The target was small ribosomal subunit protein bS6 from Chloroflexota: MREYELTFIVSPSGEEDQLQATIERVSRLVAGVEGEVTDVQPWGRRRLAYPIRHQRDGYFVTLRLRCRAQATAEIERALGLTEEVLRHLLVRWEAA

The starting nanobody, numbered sequentially along its chain, was: EVQLVESGGGLVQAGGSLRLSCVASGITISKTLIAWYRQPPGNERDWVATIFRSLLSYADSVKGRFTVSRDNAKNTLYLQMNSLEPEDTATYYCWDGKHNIWGQGTLVTVSS

Computed backbone of the complex, before any changes:
């Protein structure tokens, strides 16, 4: 098991509960590969450096998660198929 | 109709403690992504702490000093603030991440 930081941006144009629903969906994806979400850091609605799929802003969320290194490819693949996720970045987390 | 009402703010000496409350209506707080934010004077809102399901998350600047909890029977979120410092001076808000609804805020002033 290794720790990762997953930052993703949720489209602001969906239903009013889209942020929570998206976090729940991502958490289920992580659980589905026997991983665990250990921290949820919502950063709020922020402007994008450039538009993504015609959105100029989005809800930024960082999750800390723990999973096998082999599971990361499946997590990223599933995030790429999640329409309300405008972008994601998964990096290995290392204590300072 | 979702409403969040914060209370418990006030003036406190550095090193002191305060407990903030956020009373929710129109939602079930135990099933909702709920967070505390704060806005220092002249600055933007900063994330402080999150409770989601049973997962607790804290900003580095408050870790070990602040504790978030909830009372499901009272549908109330709490923020216990210990070892307060002048830089903790801010208006504190609770936020419903499911509906993107903010409370009106409660002012905390920490004097040296």
């Amino acid at each position: 098991m290794r720790e990762y930081e997953l930052t993703f941006i949720v489209s602001p144009s969906g239903e009013e509960d889209q942020l929570q629903a998206t976090i729940e969906r991502v958490s289920r994806l992580v659980a589905g590969v026997e991983g665990e979400v250990t921290d949820v850091q919502p950063w709020g609605r922020r402007r994008l450096a450039y538009p993504i799929r015609h959105q100029r802003d989005g809800y930024f969320v960082t999750l800390r998660l723990r999973c096998r290194a082999q599971a990361t490819a499946e997590i990223e693949r599933a995030l790429g198929l999640t329409e309300e996720v405008l972008r994601h970045l998964l990096v290995r987390w290392e204590a300072a | 109709e979702v409403q969040l009402v914060e209370s418990g703010g006030g003036l406190v000496q550095a090193g002191g403690s305060l407990r903030l409350s956020c009373v929710a209506s129109g939602i079930t707080i135990s099933k909702t992504l709920i967070a505390w934010y704060r806005q220092p004077p002249g600055n933007e809102r900063d994330w402080v702490a999150t409770i989601f399901r049973s997962l607790l998350s804290y900003a580095d600047s408050v870790k070990g000093r602040f504790t978030v909890s909830r009372d499901n029977a009272k549908n109330t979120l709490y923020l216990q603030m210990n070892s307060l410092e002048p830089e903790d001076t801010a208006t504190y808000y609770c936020w419903d991440g499911k509906h993107n609804i903010w409370g009106q805020g409660t002012l905390v002033t920490v004097s040296s």

All structures and changes in binding were computed, not measured.

## Design 1

With valine in place of Phe52, tyrosine in place of Arg53 and phenylalanine in place of both Leu55 and Leu56, all in the nanobody's CDR2, predicted affinity turned out far lower. Phe52 had rested against the target's helical Gln20, Ile23 and Glu24, and Leu55 against strand residues Thr38 and Asp39. The variant could not be placed reliably, leaving the cause open.

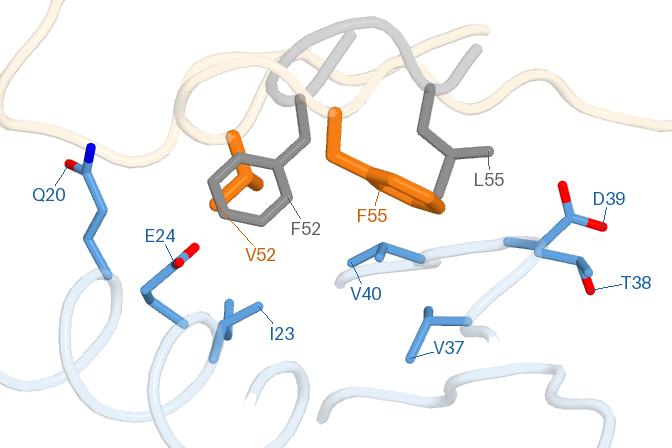
Phe55 and Val52 near target Gln20, Ile23 and Thr38, with old side chains gray, new ones orange and target residues blue. These views use one predicted model apiece and draw its polar contacts as dashes; a bond that most other predictions lack is treated as absent in the text.

## Design 2

Next came isoleucine in place of Thr50, tyrosine in place of Phe52 and alanine in place of Leu55. Relative to the reference, still the starting nanobody, computed affinity fell sharply, with no dependable binding mode. Thr50 had hydrogen-bonded to the backbone of target Val40, which an isoleucine side chain cannot do.

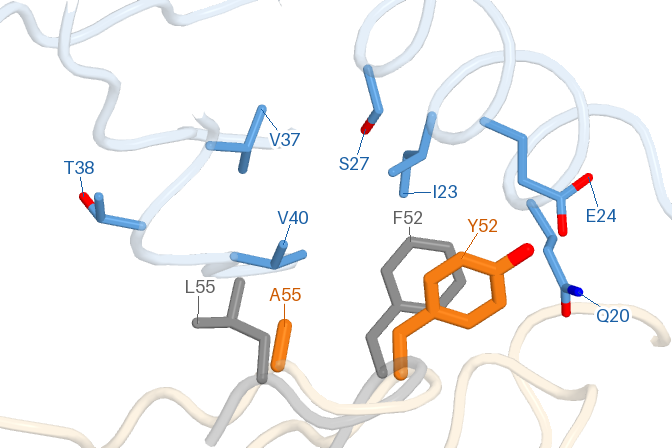
Tyr52 and Ala55 overlaid on the reference pose, near target Ile23, Glu24 and Thr38.

## Design 3

With leucine in place of Phe52, lysine in place of Leu55 and arginine in place of Lys98, predicted binding improved. Leu52 kept only the contact with target Gln20, but Lys55 hydrogen-bonded to the target's Val37 backbone, and Arg98 in CDR3 added a salt bridge to target Asp17. The new polar contacts plausibly outweighed the lost packing. All three substitutions entered the reference.

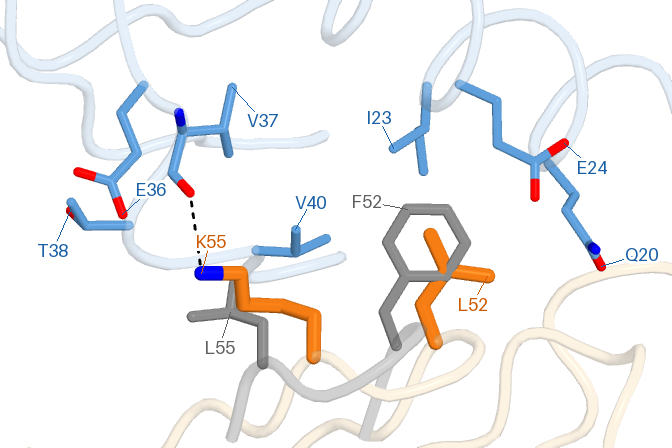
Lys55 and Leu52 near target Gln20, Ile23 and Val37.

## Design 4

The prediction for histidine in place of Arg53, asparagine in place of Ser57, tyrosine in place of Trp95 and threonine in place of Gly97 was a large loss. In the reference, Arg53 paired with target Glu24, Ser57 bonded to the Val40 backbone, and Trp95 covered Leu19, Pro42 and Gly44. No trustworthy complex emerged to show which mattered.

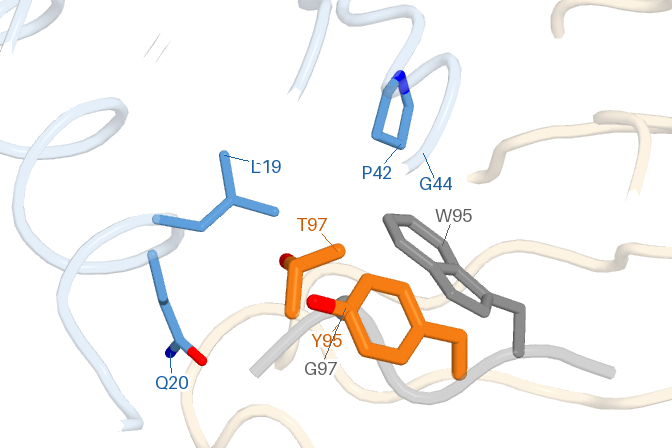
Tyr95 and Thr97 near target Leu19, Pro42 and Gly44.

## Design 5

With glutamate in place of Leu33, asparagine in place of Gly97 and tyrosine in place of Arg98, the modelled interaction suffered badly, and the pose was uncertain. Leu33 in CDR1 had lain against target Leu19 and Gln20, probably a poor setting for a charge, and tyrosine could not reproduce Arg98's salt bridge to target Asp17.

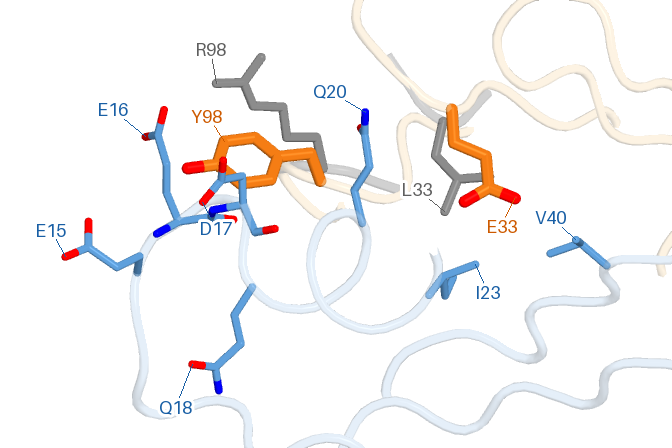
Glu33 and Tyr98 overlaid on the reference pose, near target Asp17, Gln20 and Ile23.

## Design 6

With methionine in place of Ile34, the binder was expected to hold on about as tightly as the reference. Neither side chain consistently reached the target, although the binder's Arg98 gained contact with target Gln20. The substitution was not retained.

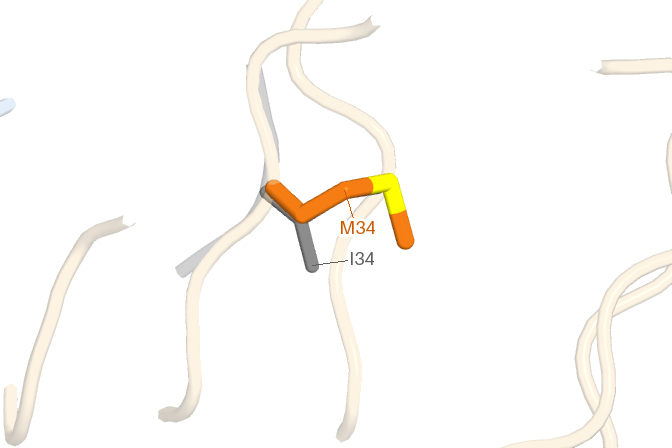
Methionine in place of Ile34, with no target residue close enough to draw.

## Design 7

Predicted affinity with isoleucine in place of Leu33, glycine in place of Leu52 and phenylalanine in place of Tyr58 turned out much lower. Both leucines had leaned on target Gln20, whereas Tyr58 only grazed Asp39. Removing a side chain from the helix face may have hurt, but the variant's placement was too doubtful to tell.

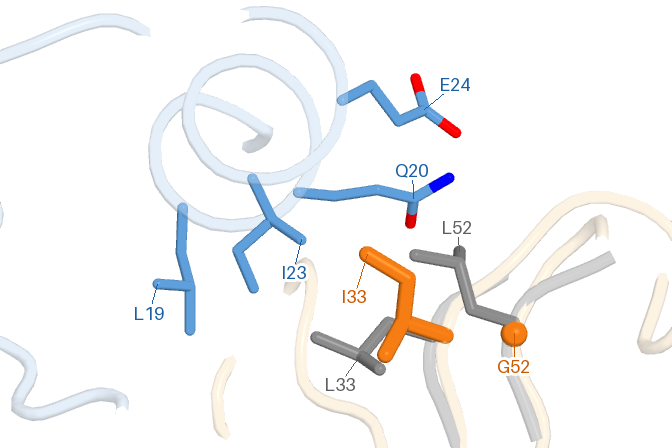
Ile33 and Gly52 overlaid on the reference pose, near target Leu19, Gln20 and Ile23.

## Design 8

The next substitution stood alone: valine in place of Gly97. It raised computed affinity greatly. Glycine had merely brushed target Leu19; valine sat against Pro42, suggesting that a compact hydrophobic group filled an empty space. The binder's Trp47, Leu52 and Arg53 gained packing with target Val40, Ile23 and Glu24, respectively, while Trp95 left Leu19 and Pro42. Arg98 moved from target Asp17 to hydrogen bonds with Glu16 and Tyr59. This became the reference.

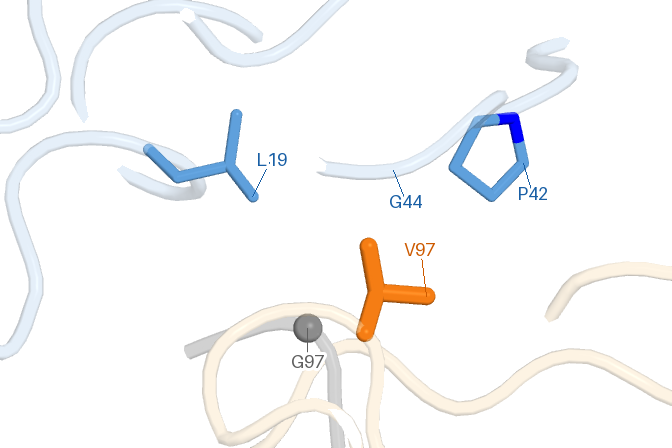
Valine in place of Gly97, near target Leu19, Pro42 and Gly44.

## Design 9

With glutamate in place of Thr50, valine in place of Arg53, serine in place of Tyr58 and threonine in place of Val97, predicted binding was severely impaired, and no convincing pose was found. Glutamate cannot normally donate a hydrogen bond to the target's Val40 backbone, and threonine would bring a hydroxyl to the nonpolar ring of Pro42. Either could have contributed.

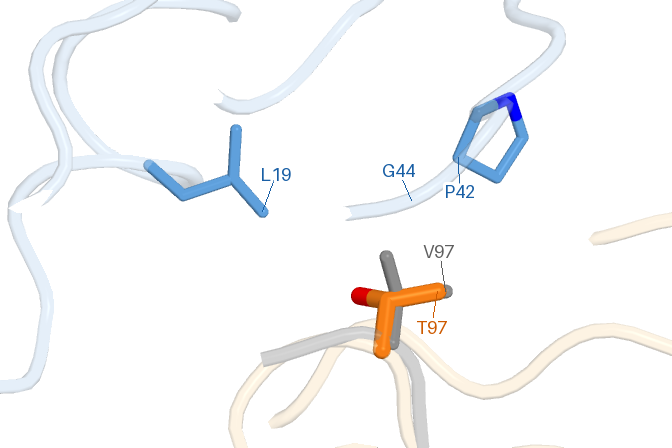
Thr97 overlaid on the reference pose, near target Leu19, Pro42 and Gly44.

## Design 10

The computed result for phenylalanine in place of Thr32, leucine in place of Lys55, methionine in place of Val97 and arginine in place of His99 was a heavy loss. Phe32 reached target Glu16, and Met97 spread over Leu19, Pro42, Gly44 and Tyr59. However, Leu55 lacked lysine's bonds to the target's Val37 and Thr38 backbone, and Arg99 lost histidine's bond to Glu16. Wider packing apparently did not compensate.

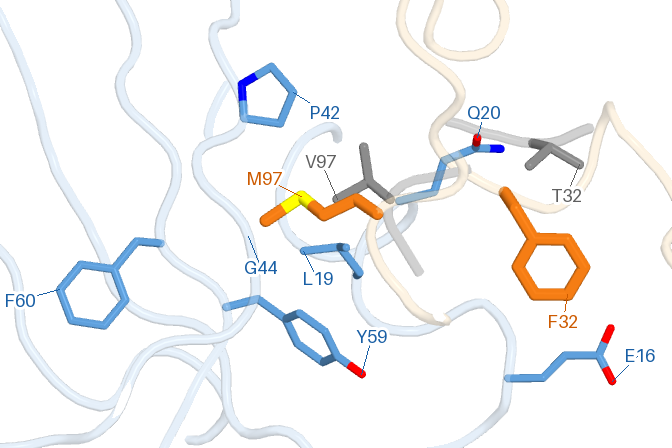
Met97 and Phe32 near target Glu16, Leu19, Pro42 and Tyr59.

## Design 11

With leucine in place of Lys55, methionine in place of Val97, tyrosine in place of Arg98 and arginine in place of His99, the predicted interaction suffered greatly. Arg99 now formed a salt bridge with target Glu16. Tyr98 lay against Glu15, Glu16 and Tyr59 but lacked arginine's side-chain hydrogen bonds, and Leu55 again gave up the bonds to the target strand.

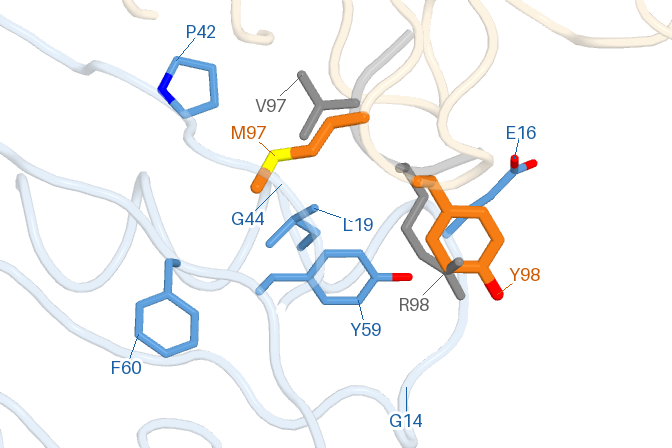
Tyr98 and Met97 near target Glu16, Pro42 and Tyr59.

## Design 12

With methionine in place of Ile34, phenylalanine in place of Leu52, glycine in place of Val97 and lysine in place of Arg98, the modelled grip was far looser than the reference's. Phe52 regained target Glu24, but Gly97 left Pro42, and Lys98 lay by Asp17 and Gln20 without bonding to Glu16 or Tyr59. Given design 8, losing valine probably explained much of this.

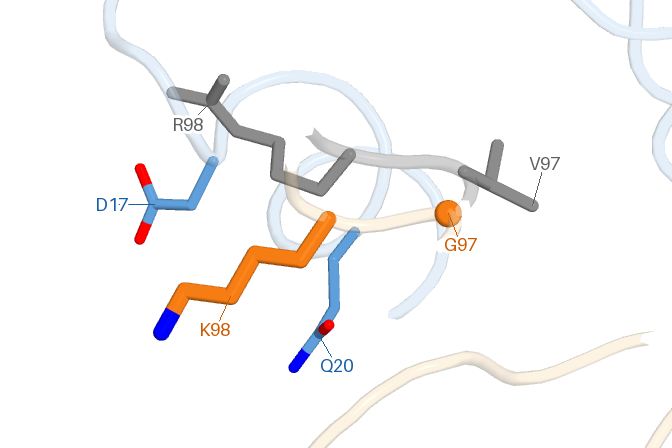
Lys98 and Gly97, with the reference overlaid on the new pose, near target Asp17 and Gln20.

## Design 13

Computed affinity with asparagine in place of Lys55, tyrosine in place of Leu56, lysine in place of Tyr58 and isoleucine in place of Val97 turned out far lower. Ile97 kept target Pro42 and added Leu19. Asn55 and Tyr56 made no lasting contact, though, and Lys58 lost the main-chain bond to target Asp39, suggesting that CDR2 had loosened along the strand.

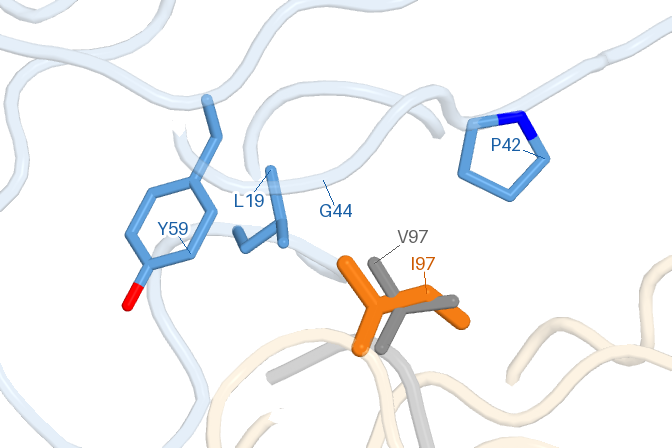
Ile97 near target Leu19, Pro42, Gly44 and Tyr59.

## Design 14

This design combined phenylalanine in place of Thr32, leucine in place of Lys55 and arginine in place of His99. Predicted affinity was lowered. Phe32 met target Glu16 and Leu55 touched Val37, but the hydrogen bonds of Lys55 and His99 were gone. Design 10 differed only by Met97 and fared worse, implying that valine suited that position better despite touching less.

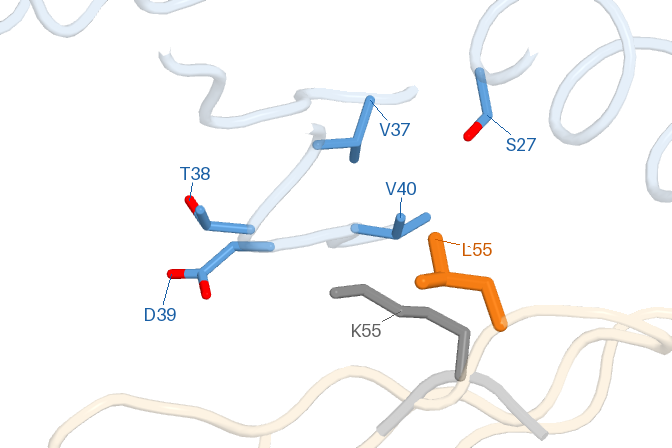
Leu55 near target Val37, Thr38 and Val40.

## Design 15

With valine in place of Thr32, lysine in place of Leu33, tryptophan in place of Leu52 and leucine in place of Tyr58, modelled binding was badly impaired. A charge beside target Leu19, or a bulky ring against Gln20 and Ile23, might have disturbed the helix contact, but no credible arrangement was obtained.

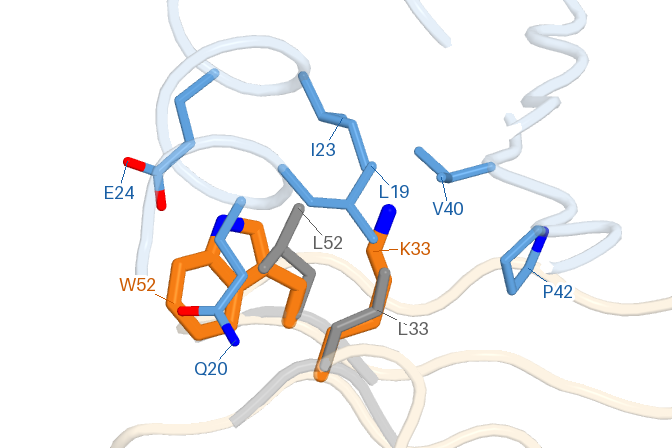
Lys33 and Trp52 overlaid on the reference pose, near target Leu19, Gln20 and Ile23.

## Design 16

The prediction for lysine in place of Arg53, leucine in place of Lys55, arginine in place of Ser57 and histidine in place of Arg98 was a large loss. Lys53 touched target Glu24 without a salt bridge. Arg57 bonded to the target's Val37 backbone instead of Val40, while Leu55 drifted off the strand. His98 kept the backbone-mediated bonds with target Glu16 and Tyr59 but lost the additional bond to Tyr59.

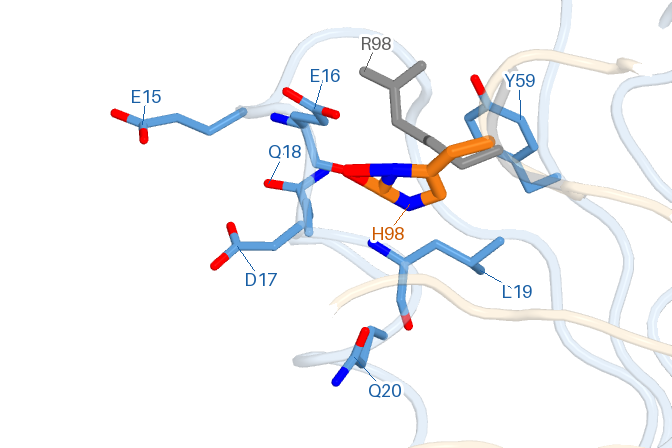
His98 near target Glu16, Asp17, Leu19 and Tyr59.

## Design 17

With leucine in place of Thr32, methionine in place of Ile34, tyrosine in place of Arg53 and aspartate in place of Asn100, the computed interaction benefited. Tyr53 lay against target Glu24 without arginine's salt bridge, Leu32 only skimmed Gln20, and Met34 and Asp100 stayed clear of the target. The binder's Leu33 also lost its Gln20 contact. These changes did not explain the gain. All four substitutions were carried forward.

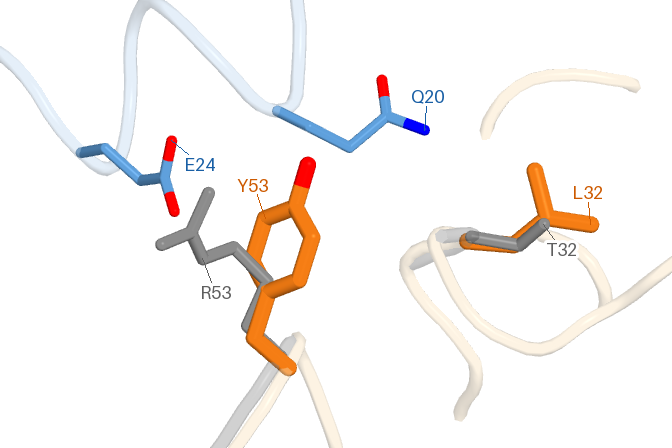
Tyr53 and Leu32 near target Gln20 and Glu24.

## Design 18

With alanine in place of Thr50, phenylalanine in place of Tyr53 and threonine in place of Ser57, the binder was expected to hold on far more loosely, and its position was unresolved. Thr50 and Ser57 had both bonded to the target's Val40 backbone. Alanine removed one hydroxyl, and threonine may have crowded the other.

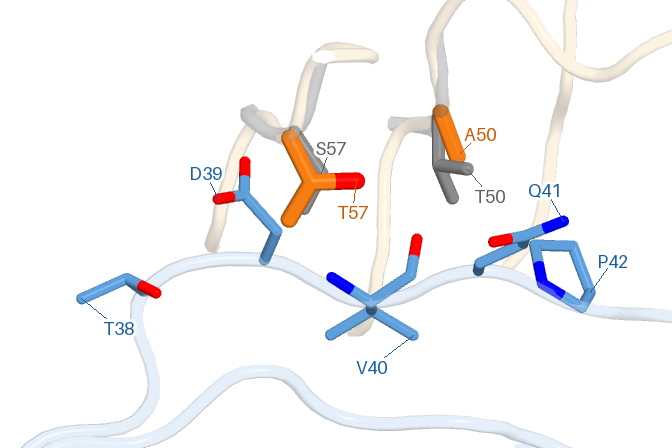
Thr57 and Ala50 overlaid on the reference pose, near target Asp39, Val40 and Pro42.

## What the predictions favored

Design 17 was the best overall, with a confidently modelled interface and far stronger predicted binding than the start: EVQLVESGGGLVQAGGSLRLSCVASGITISKLLMAWYRQPPGNERDWVATILYSKLSYADSVKGRFTVSRDNAKNTLYLQMNSLEPEDTATYYCWDVRHDIWGQGTLVTVSS

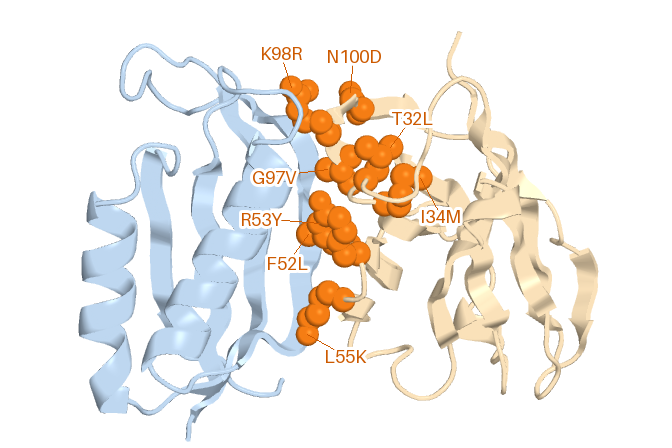
The final complex, with the target pale blue, the binder pale orange and side chains differing from the start as orange spheres.

The predictions favored hydrogen bonding along the target's Val37 to Pro42 strand. The binder's Lys55 engaged the backbone of Val37 and Thr38, the small hydroxyl residues Thr50 and Ser57 that of Val40, and framework Tyr37 that of Pro42. Framework Asp60 and Lys63 added salt bridges to target Arg64 and Asp39.

Target Pro42 favored a compact hydrophobic partner at binder position 97, where valine gave the only gain traced to a single substitution. The binder's Leu33, Trp47 and Trp95 packed nearby. The target helix accepted Leu52 against Gln20 and Ile23, and Tyr53 against Glu24, where a salt bridge was dispensable. Target Glu16 suited the hydrogen-bond donors Arg98 and His99, with Arg98 also reaching Tyr59.

The clearest things to avoid were glycine and methionine at binder position 97. Replacing Thr50 or Ser57, charging position 33, or giving up Lys55 or Arg98 always accompanied predicted losses, but only in combination with other substitutions, so those cautions were less certain.